# Substitutions in a minibinder against an Okeania metallopeptidase domain

The target was a peptidase metallopeptidase domain-containing protein from unclassified Okeania.

Target sequence: MYDILSGYTWDDIGVTYGFNTNVPIEMREKFHKAADDITGKTRLTLTESPTPDIFIGFADTQGFLALAHYPGEFLISGDIFLSPELLQQPERYQDFVVIHEFGHALGLGHTDRQDSVMTDNLTGMGVEQMSTQLTPLDTWAIETSYRDIVG

Starting binder sequence: KEDRSFLYLKSKELKSKSDFSELGLDLNDSIAKKLDINEIHYVFGGRSNEDKVSYSIFLPEKGELYILEKDKSSSKPPKTSGPKNPPTFAII

Folding the sequences together gives this model.
Amino acid sequence: MYDILSGYTWDDIGVTYGFNTNVPIEMREKFHKAADDITGKTRLTLTESPTPDIFIGFADTQGFLALAHYPGEFLISGDIFLSPELLQQPERYQDFVVIHEFGHALGLGHTDRQDSVMTDNLTGMGVEQMSTQLTPLDTWAIETSYRDIVG
Amino acid sequence: KEDRSFLYLKSKELKSKSDFSELGLDLNDSIAKKLDINEIHYVFGGRSNEDKVSYSIFLPEKGELYILEKDKSSSKPPKTSGPKNPPTFAII
């Protein structure tokens, strides 16, 4: 059983993100949309920075569409690696993956619940059923994880 | 944390302590056992600043994603994270 509450968090509710030069503008726009959703629904504020906490780049991810590291003190903590193959997926699937990886980079683990952007259970789930914005469960998970973090 | 250098690496198989050493990651025998270096590992990418270099490492046999980070001014073995973020999705 997975635990959506990983226990890893940033030590500030102001979290920054940014992009390697190999990330095209259309993908950057998807991350901006996801960041705005998270900022609007939680106590966190996600803003773009040239020296970000969460650094996003295209890489050879060995057949996966994306992967991300949890928050932490390593240089690469919170970083998101994307396959260029992500751009070949349906738009809604791209939006799901983007917010899902932000969730990981903010400290959310997987859940098998399908009413969460952090689901890894796609059984019987079509692309049009994928969540592309935080659900109430996701919002609860972020608020719970960051309840003791001050800005 | 200086985020101006992104080490985009073509994914590379790591099969021995020698392969890790080519990345500047000199593993002692204890760490090599803990990382199970007899299994194939992949490096996906890295970051560096003046003081440190940090790599994203994947162990497909267990589906585990790790960080290995080396202090450039130290002869000590690299630090490692625990795996918390398995790769999320296969290409459809």

All structures and binding outcomes here were predicted from computed models of the interface, not measured.

## F6W and E69M

Of the starting design and the F6W/E69M variant, the better predicted binder was the starting design, which remained the current lead. Binder F6 had rested against target N20 and F55, whereas the larger tryptophan found no stable contact. M69 still touched target F74, but lacked the glutamate's hydrogen bond to the target's L75 backbone. Either loss could have mattered.

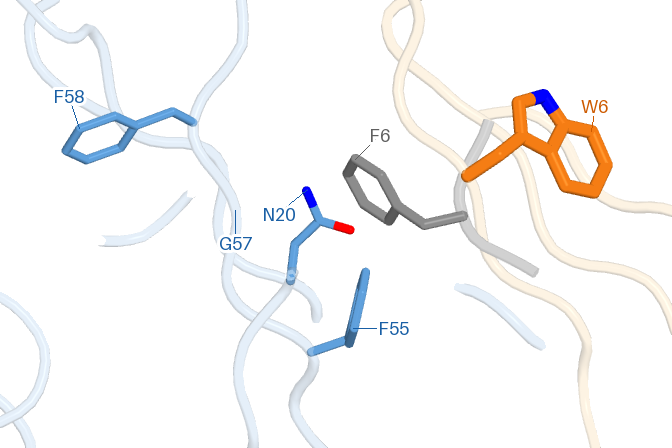
F6W near target N20, F55, G57 and F58, with the old side chain gray, the new one orange and target residues blue. Dashes in these pictures mark polar contacts in a single prediction; the text follows the consensus of the predictions, so the two can differ.

## G46Y and R47L

G46Y and R47L produced looser predicted binding than the current lead. Binder R47 had formed a salt bridge with target D79, hydrogen-bonded to the L75 backbone and lain against F55, L75 and I76. Leucine, short and uncharged, kept only the L75 contact. Y46 merely grazed target I76, as glycine had, so the arginine seemed the likelier loss.

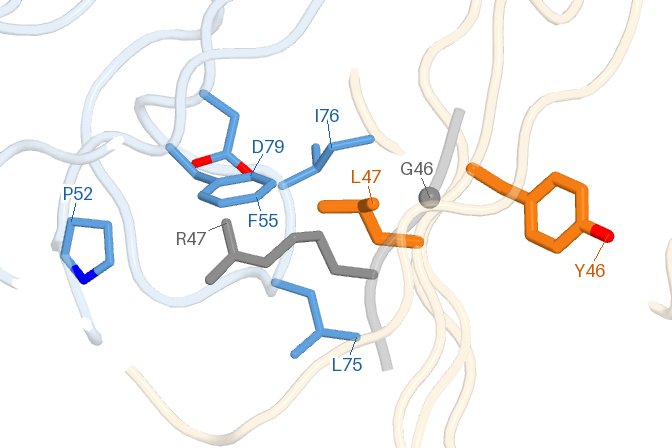
R47L and G46Y with target P52, F55, L75, I76 and D79.

## D3N and E69K

Upon D3N and E69K, the complex was predicted to form much less readily than with the current lead. Binder N3 only brushed target T51. K69 stayed against target F74 without the L75 backbone hydrogen bond, while binder S54 and S56 lost contact with target L75 and F81, respectively. Lysine cannot accept a hydrogen bond as glutamate can, which may have loosened this stretch.

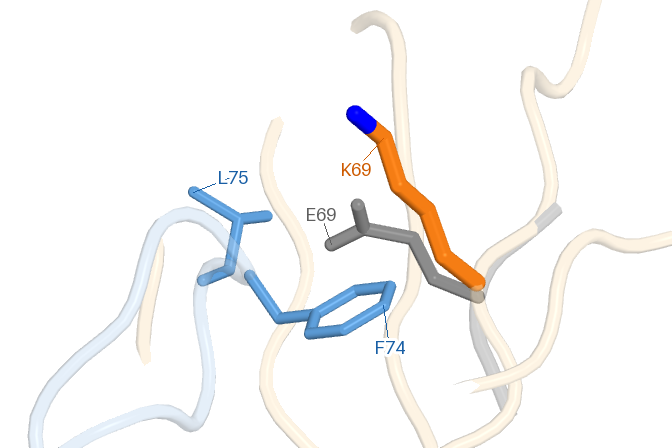
E69K beside target F74 and L75.

## E69R and F89A

Carrying E69R and F89A, the binder was expected to engage the target less readily than the current lead. R69 also lacked the bond to target L75. In the binder's C-terminal loop, F89 had nestled among target L65, F96, V97 and H100; alanine made only glancing contacts, probably being too small for that largely hydrophobic pocket.

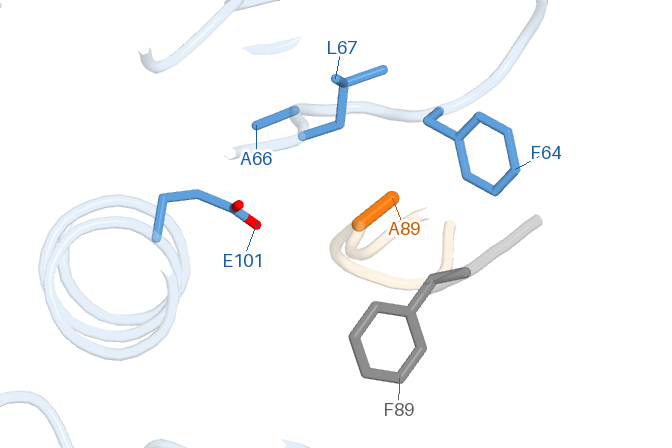
F89A with target F64, A66, L67 and E101, the old binder overlaid on the new pose.

## K52L and Y55E

Between the current lead and the K52L/Y55E variant, the lead was by far the better predicted binder. Binder K52 had leaned on target L75, and Y55 had scarcely reached target I76. The variant could not be placed reliably, and those modest contacts did not explain so large a drop.

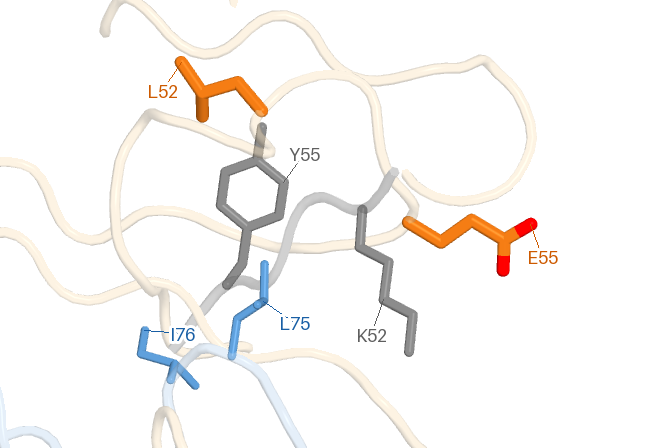
K52L and Y55E near target L75 and I76, the variant overlaid on the earlier pose.

## Y55I and E69K

Compared with the current lead, Y55I and E69K gave much looser predicted binding. No dependable binding mode emerged. E69K again removed the side chain that had bonded to the target's L75 backbone. Binder Y55 had little target contact, so any role it played may have been in supporting the binder's own strands.

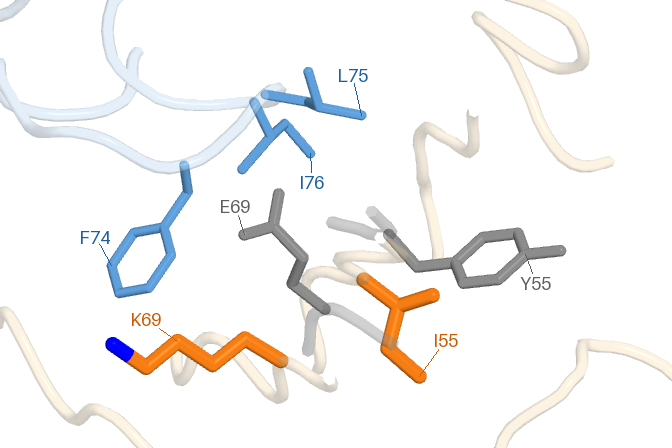
E69K and Y55I with target F74, L75 and I76.

## S5M and F58Y

With S5M and F58Y, the modelled complex formed more readily, and this variant became the current lead. Serine 5, in the binder's first strand, had made no lasting contact, but methionine reached target N20, F55, I56, D79 and F81. A long, flexible, nonpolar side chain plausibly suited this partly aromatic surface. Binder Y58 touched target F64 just as phenylalanine had. The new contacts pointed to M5, although it was not tested alone.

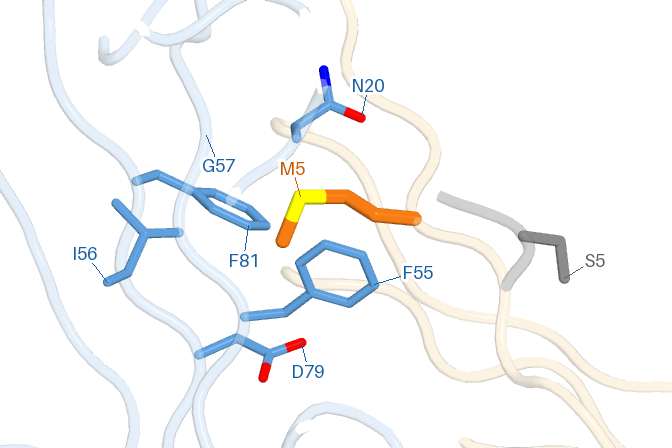
S5M with target N20, F55, I56, G57, D79 and F81, the old binder overlaid on the new pose.

## K84G and I91P

Given K84G and I91P, the binder was predicted to bind more readily than the current lead, and both substitutions were carried forward. G84 gave up most of the lysine's contact with target Y70. P91 settled against target L65 and E85, where isoleucine had by then only skimmed the surface, and binder N85 gained contact with target H104. Glycine's freedom and proline's rigidity may together have helped seat the loop.

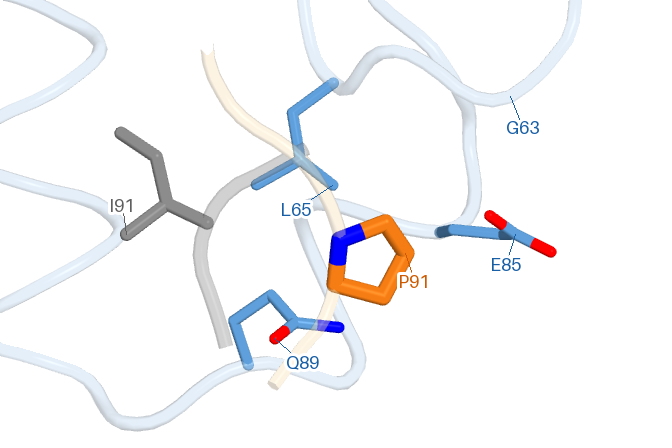
I91P with target G63, L65, E85 and Q89, the old binder overlaid on the new pose.

## F44W and T88F

Of the current lead and the F44W/T88F variant, the better predicted binder was the lead. Binder F44 had touched target D60, T61, Q62, L67 and F81; tryptophan retained only L67. Binder position 88 exchanged target D120 for H104. The pose shifted and binder M5 lost target N20, I56 and D79, suggesting that the added bulk was poorly accommodated.

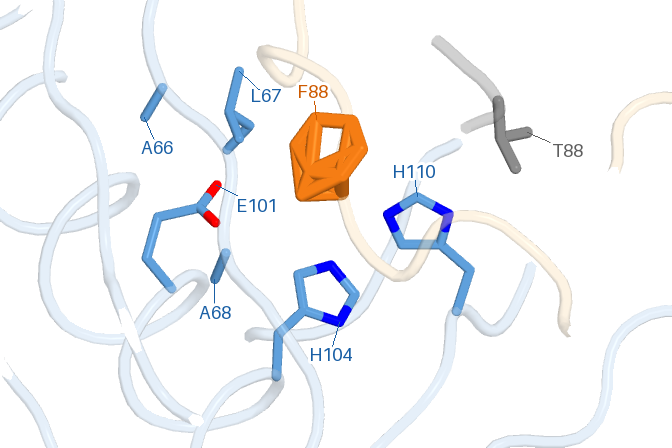
T88F with target A66, L67, A68, E101, H104 and H110, the old binder overlaid on the new pose.

## Y8R and R47A

Y8R and R47A produced far looser predicted binding than the current lead, with no trustworthy placement on the target. Binder Y8 had only grazed target A59 and D60. R47, however, had paired with target D79 and hydrogen-bonded to the backbone of P52, D53 and L75. Alanine's methyl group can do neither, which probably contributed.

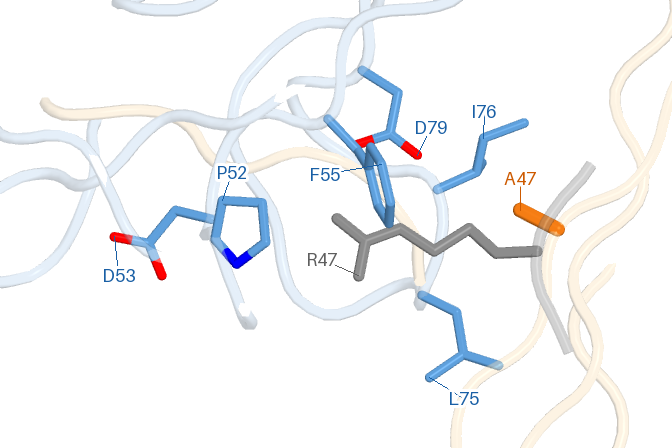
R47A with target P52, D53, F55, L75, I76 and D79, the variant overlaid on the earlier pose.

## F44W and E69I

Upon F44W and E69I, the complex was expected to form much less readily than with the current lead. Binder W44 kept target T61, Q62 and L67 but lost D60 and, again, F81. I69 touched target F74 without bonding to L75. Binder M5, L7 and R47 also lost interactions, hinting that the disturbance had spread.

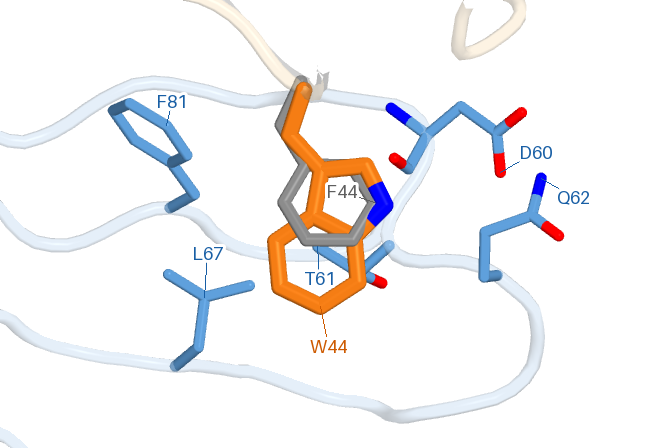
F44W with target D60, T61, Q62, L67 and F81.

## R47H and N49L

Bearing R47H and N49L, the binder was predicted to bind less readily than the current lead. H47 hydrogen-bonded to target D79 and the L75 backbone, but lost the salt bridge, the I76 contact and the bonds to P52 and D53. Shorter and mostly neutral, histidine appeared to be only a partial substitute. Binder L49 touched target L75, as asparagine had.

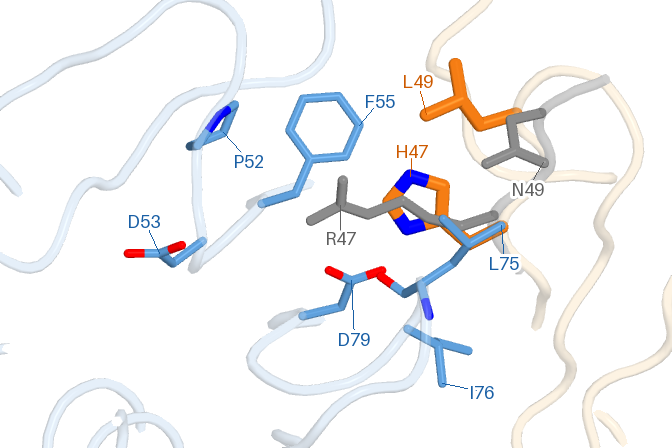
R47H and N49L with target P52, D53, F55, L75, I76 and D79.

## E2W and T88D

Between the current lead and the E2W/T88D variant, the better predicted binder was the variant, which became the new lead. Binder position 2 had no persistent target contact before or after. T88 had lain against target D120, whereas D88 hydrogen-bonded to target H100, H104 and H110 and made backbone-to-backbone bonds with L65 and A66. Those histidines belong to the classic zinc-binding motif of metallopeptidases. A small carboxylate seemed to suit them despite the like charge of nearby target E101, though a contribution from W2 could not be excluded.

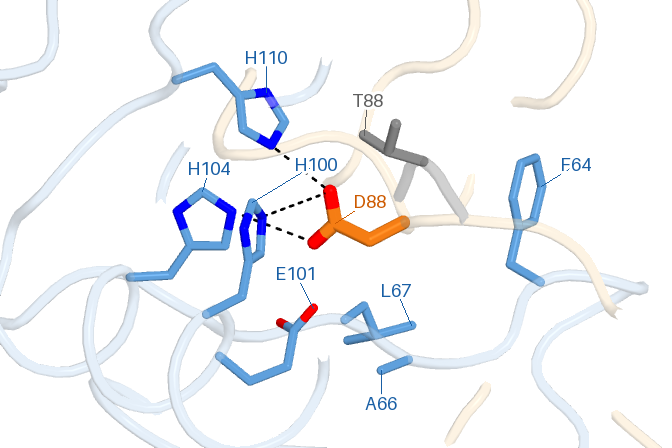
T88D with target F64, A66, L67, H100, E101, H104 and H110.

## L7I and E69I

Relative to the current lead, L7I and E69I gave much looser predicted binding, and the model found no convincing arrangement. Binder L7 had fitted against target N20, G57, F58, A59 and F81, and isoleucine's branching near the backbone may have spoiled that fit. E69I also removed the hydrogen-bond partner of target L75, so the effects could not be separated.

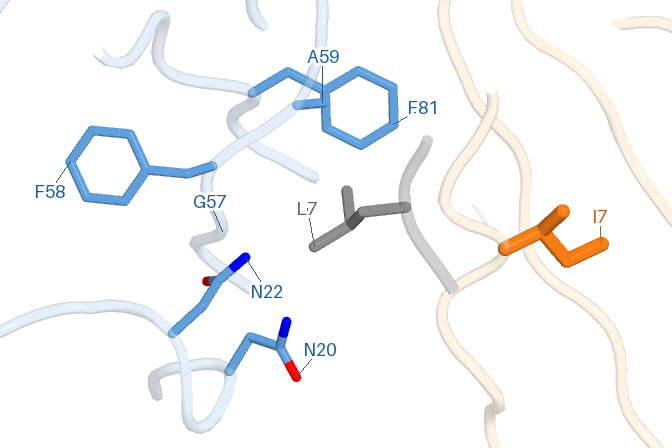
L7I with target N20, N22, G57, F58, A59 and F81.

## D88L and F89Y

With D88L and F89Y, the modelled complex formed less readily than with the current lead. Binder L88 lost the aspartate's bonds to the target histidines and lay instead against target A68, H69, Y70 and H104. Y89 left the pocket around target F96 and V97 and touched F64, although its backbone bonded to H100 and H110. Losing the carboxylate and adding a hydroxyl to a nonpolar site may both have displaced the loop.

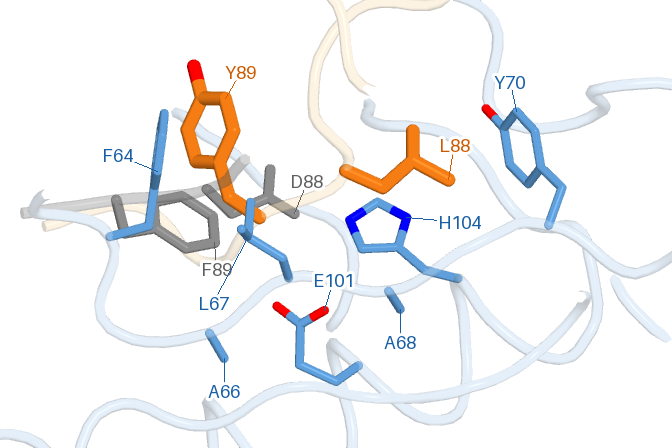
F89Y and D88L with target F64, A66, L67, A68, Y70, E101 and H104, the old binder overlaid on the new pose.

## R47Q and I92Q

Carrying R47Q and I92Q, the binder was expected to bind far less readily than the current lead. Its position on the target was uncertain. Neutral glutamine could not reproduce R47's salt bridge with target D79, and at the binder's C-terminus it replaced an isoleucine that had rested on target P90 and Y93. Either change could have been costly.

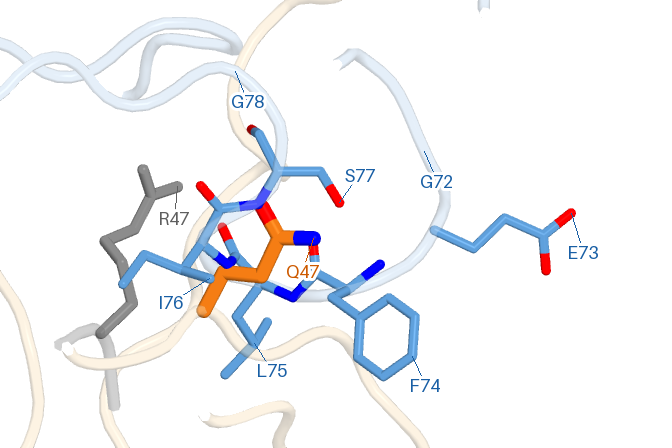
R47Q with target G72, E73, F74, L75, I76, S77 and G78, the variant overlaid on the earlier pose.

## R47F and F89Y

Of the current lead and the R47F/F89Y variant, the lead was much the better predicted binder. No reliable complex was obtained. F47 offered neither a charge for target D79 nor a side-chain donor for the P52 backbone, while Y89 added a polar group to the ring that had occupied the target's F96/V97 pocket.

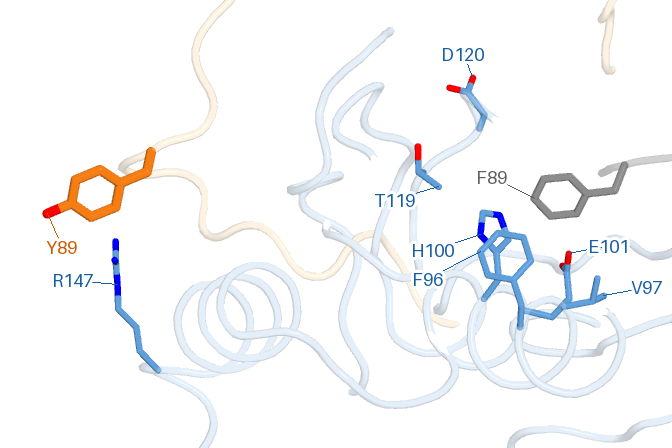
F89Y with target F96, V97, H100, E101, T119, D120 and R147, the variant overlaid on the earlier pose.

## The final design

The best design combined E2W, S5M, F58Y, K84G, T88D and I91P. It was predicted to bind far better than the starting design, with a confidently modelled interface.

Final binder sequence: KWDRMFLYLKSKELKSKSDFSELGLDLNDSIAKKLDINEIHYVFGGRSNEDKVSYSIYLPEKGELYILEKDKSSSKPPKTSGPGNPPDFAPI

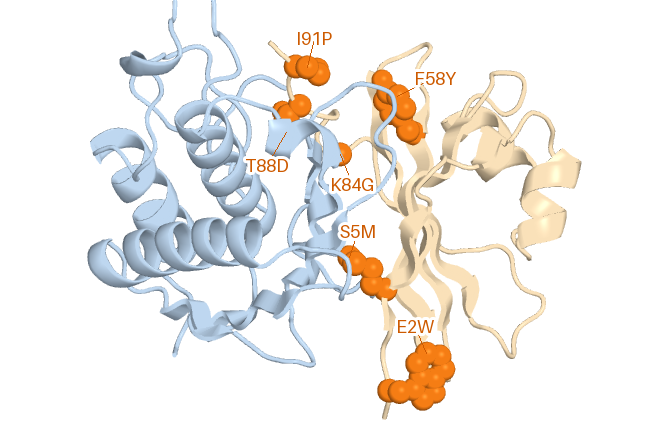
The final complex, with the target pale blue, the binder pale orange and side chains that differ from the start as orange spheres.

## What the target wants from a binder

Substitutions came in pairs, so preferences at single positions remained inferences. Along the binder's strands, the predictions favored nonpolar M5 and L7 against the target surface around F55, G57 and F81, and phenylalanine at 44 against target L67 and F81. They also favored arginine at 47, pairing with target D79, and glutamate at 69, bonding to the target's L75 backbone. Every variant that replaced R47 or E69 fared worse.

In the binder's C-terminal loop, the predictions favored a small acidic residue at 88 facing target H100, H104 and H110, and phenylalanine at 89 among target L65, F96 and V97. Glycine at 84 and proline at 91 were favored as a pair.

The predictions argued against neutral residues at binder position 47, basic or nonpolar ones at 69, tryptophan at 44, bulky hydrophobic residues at 88, and alanine or tyrosine at 89. Both variants that replaced binder Y55 also did much worse, although that residue made little contact with the target.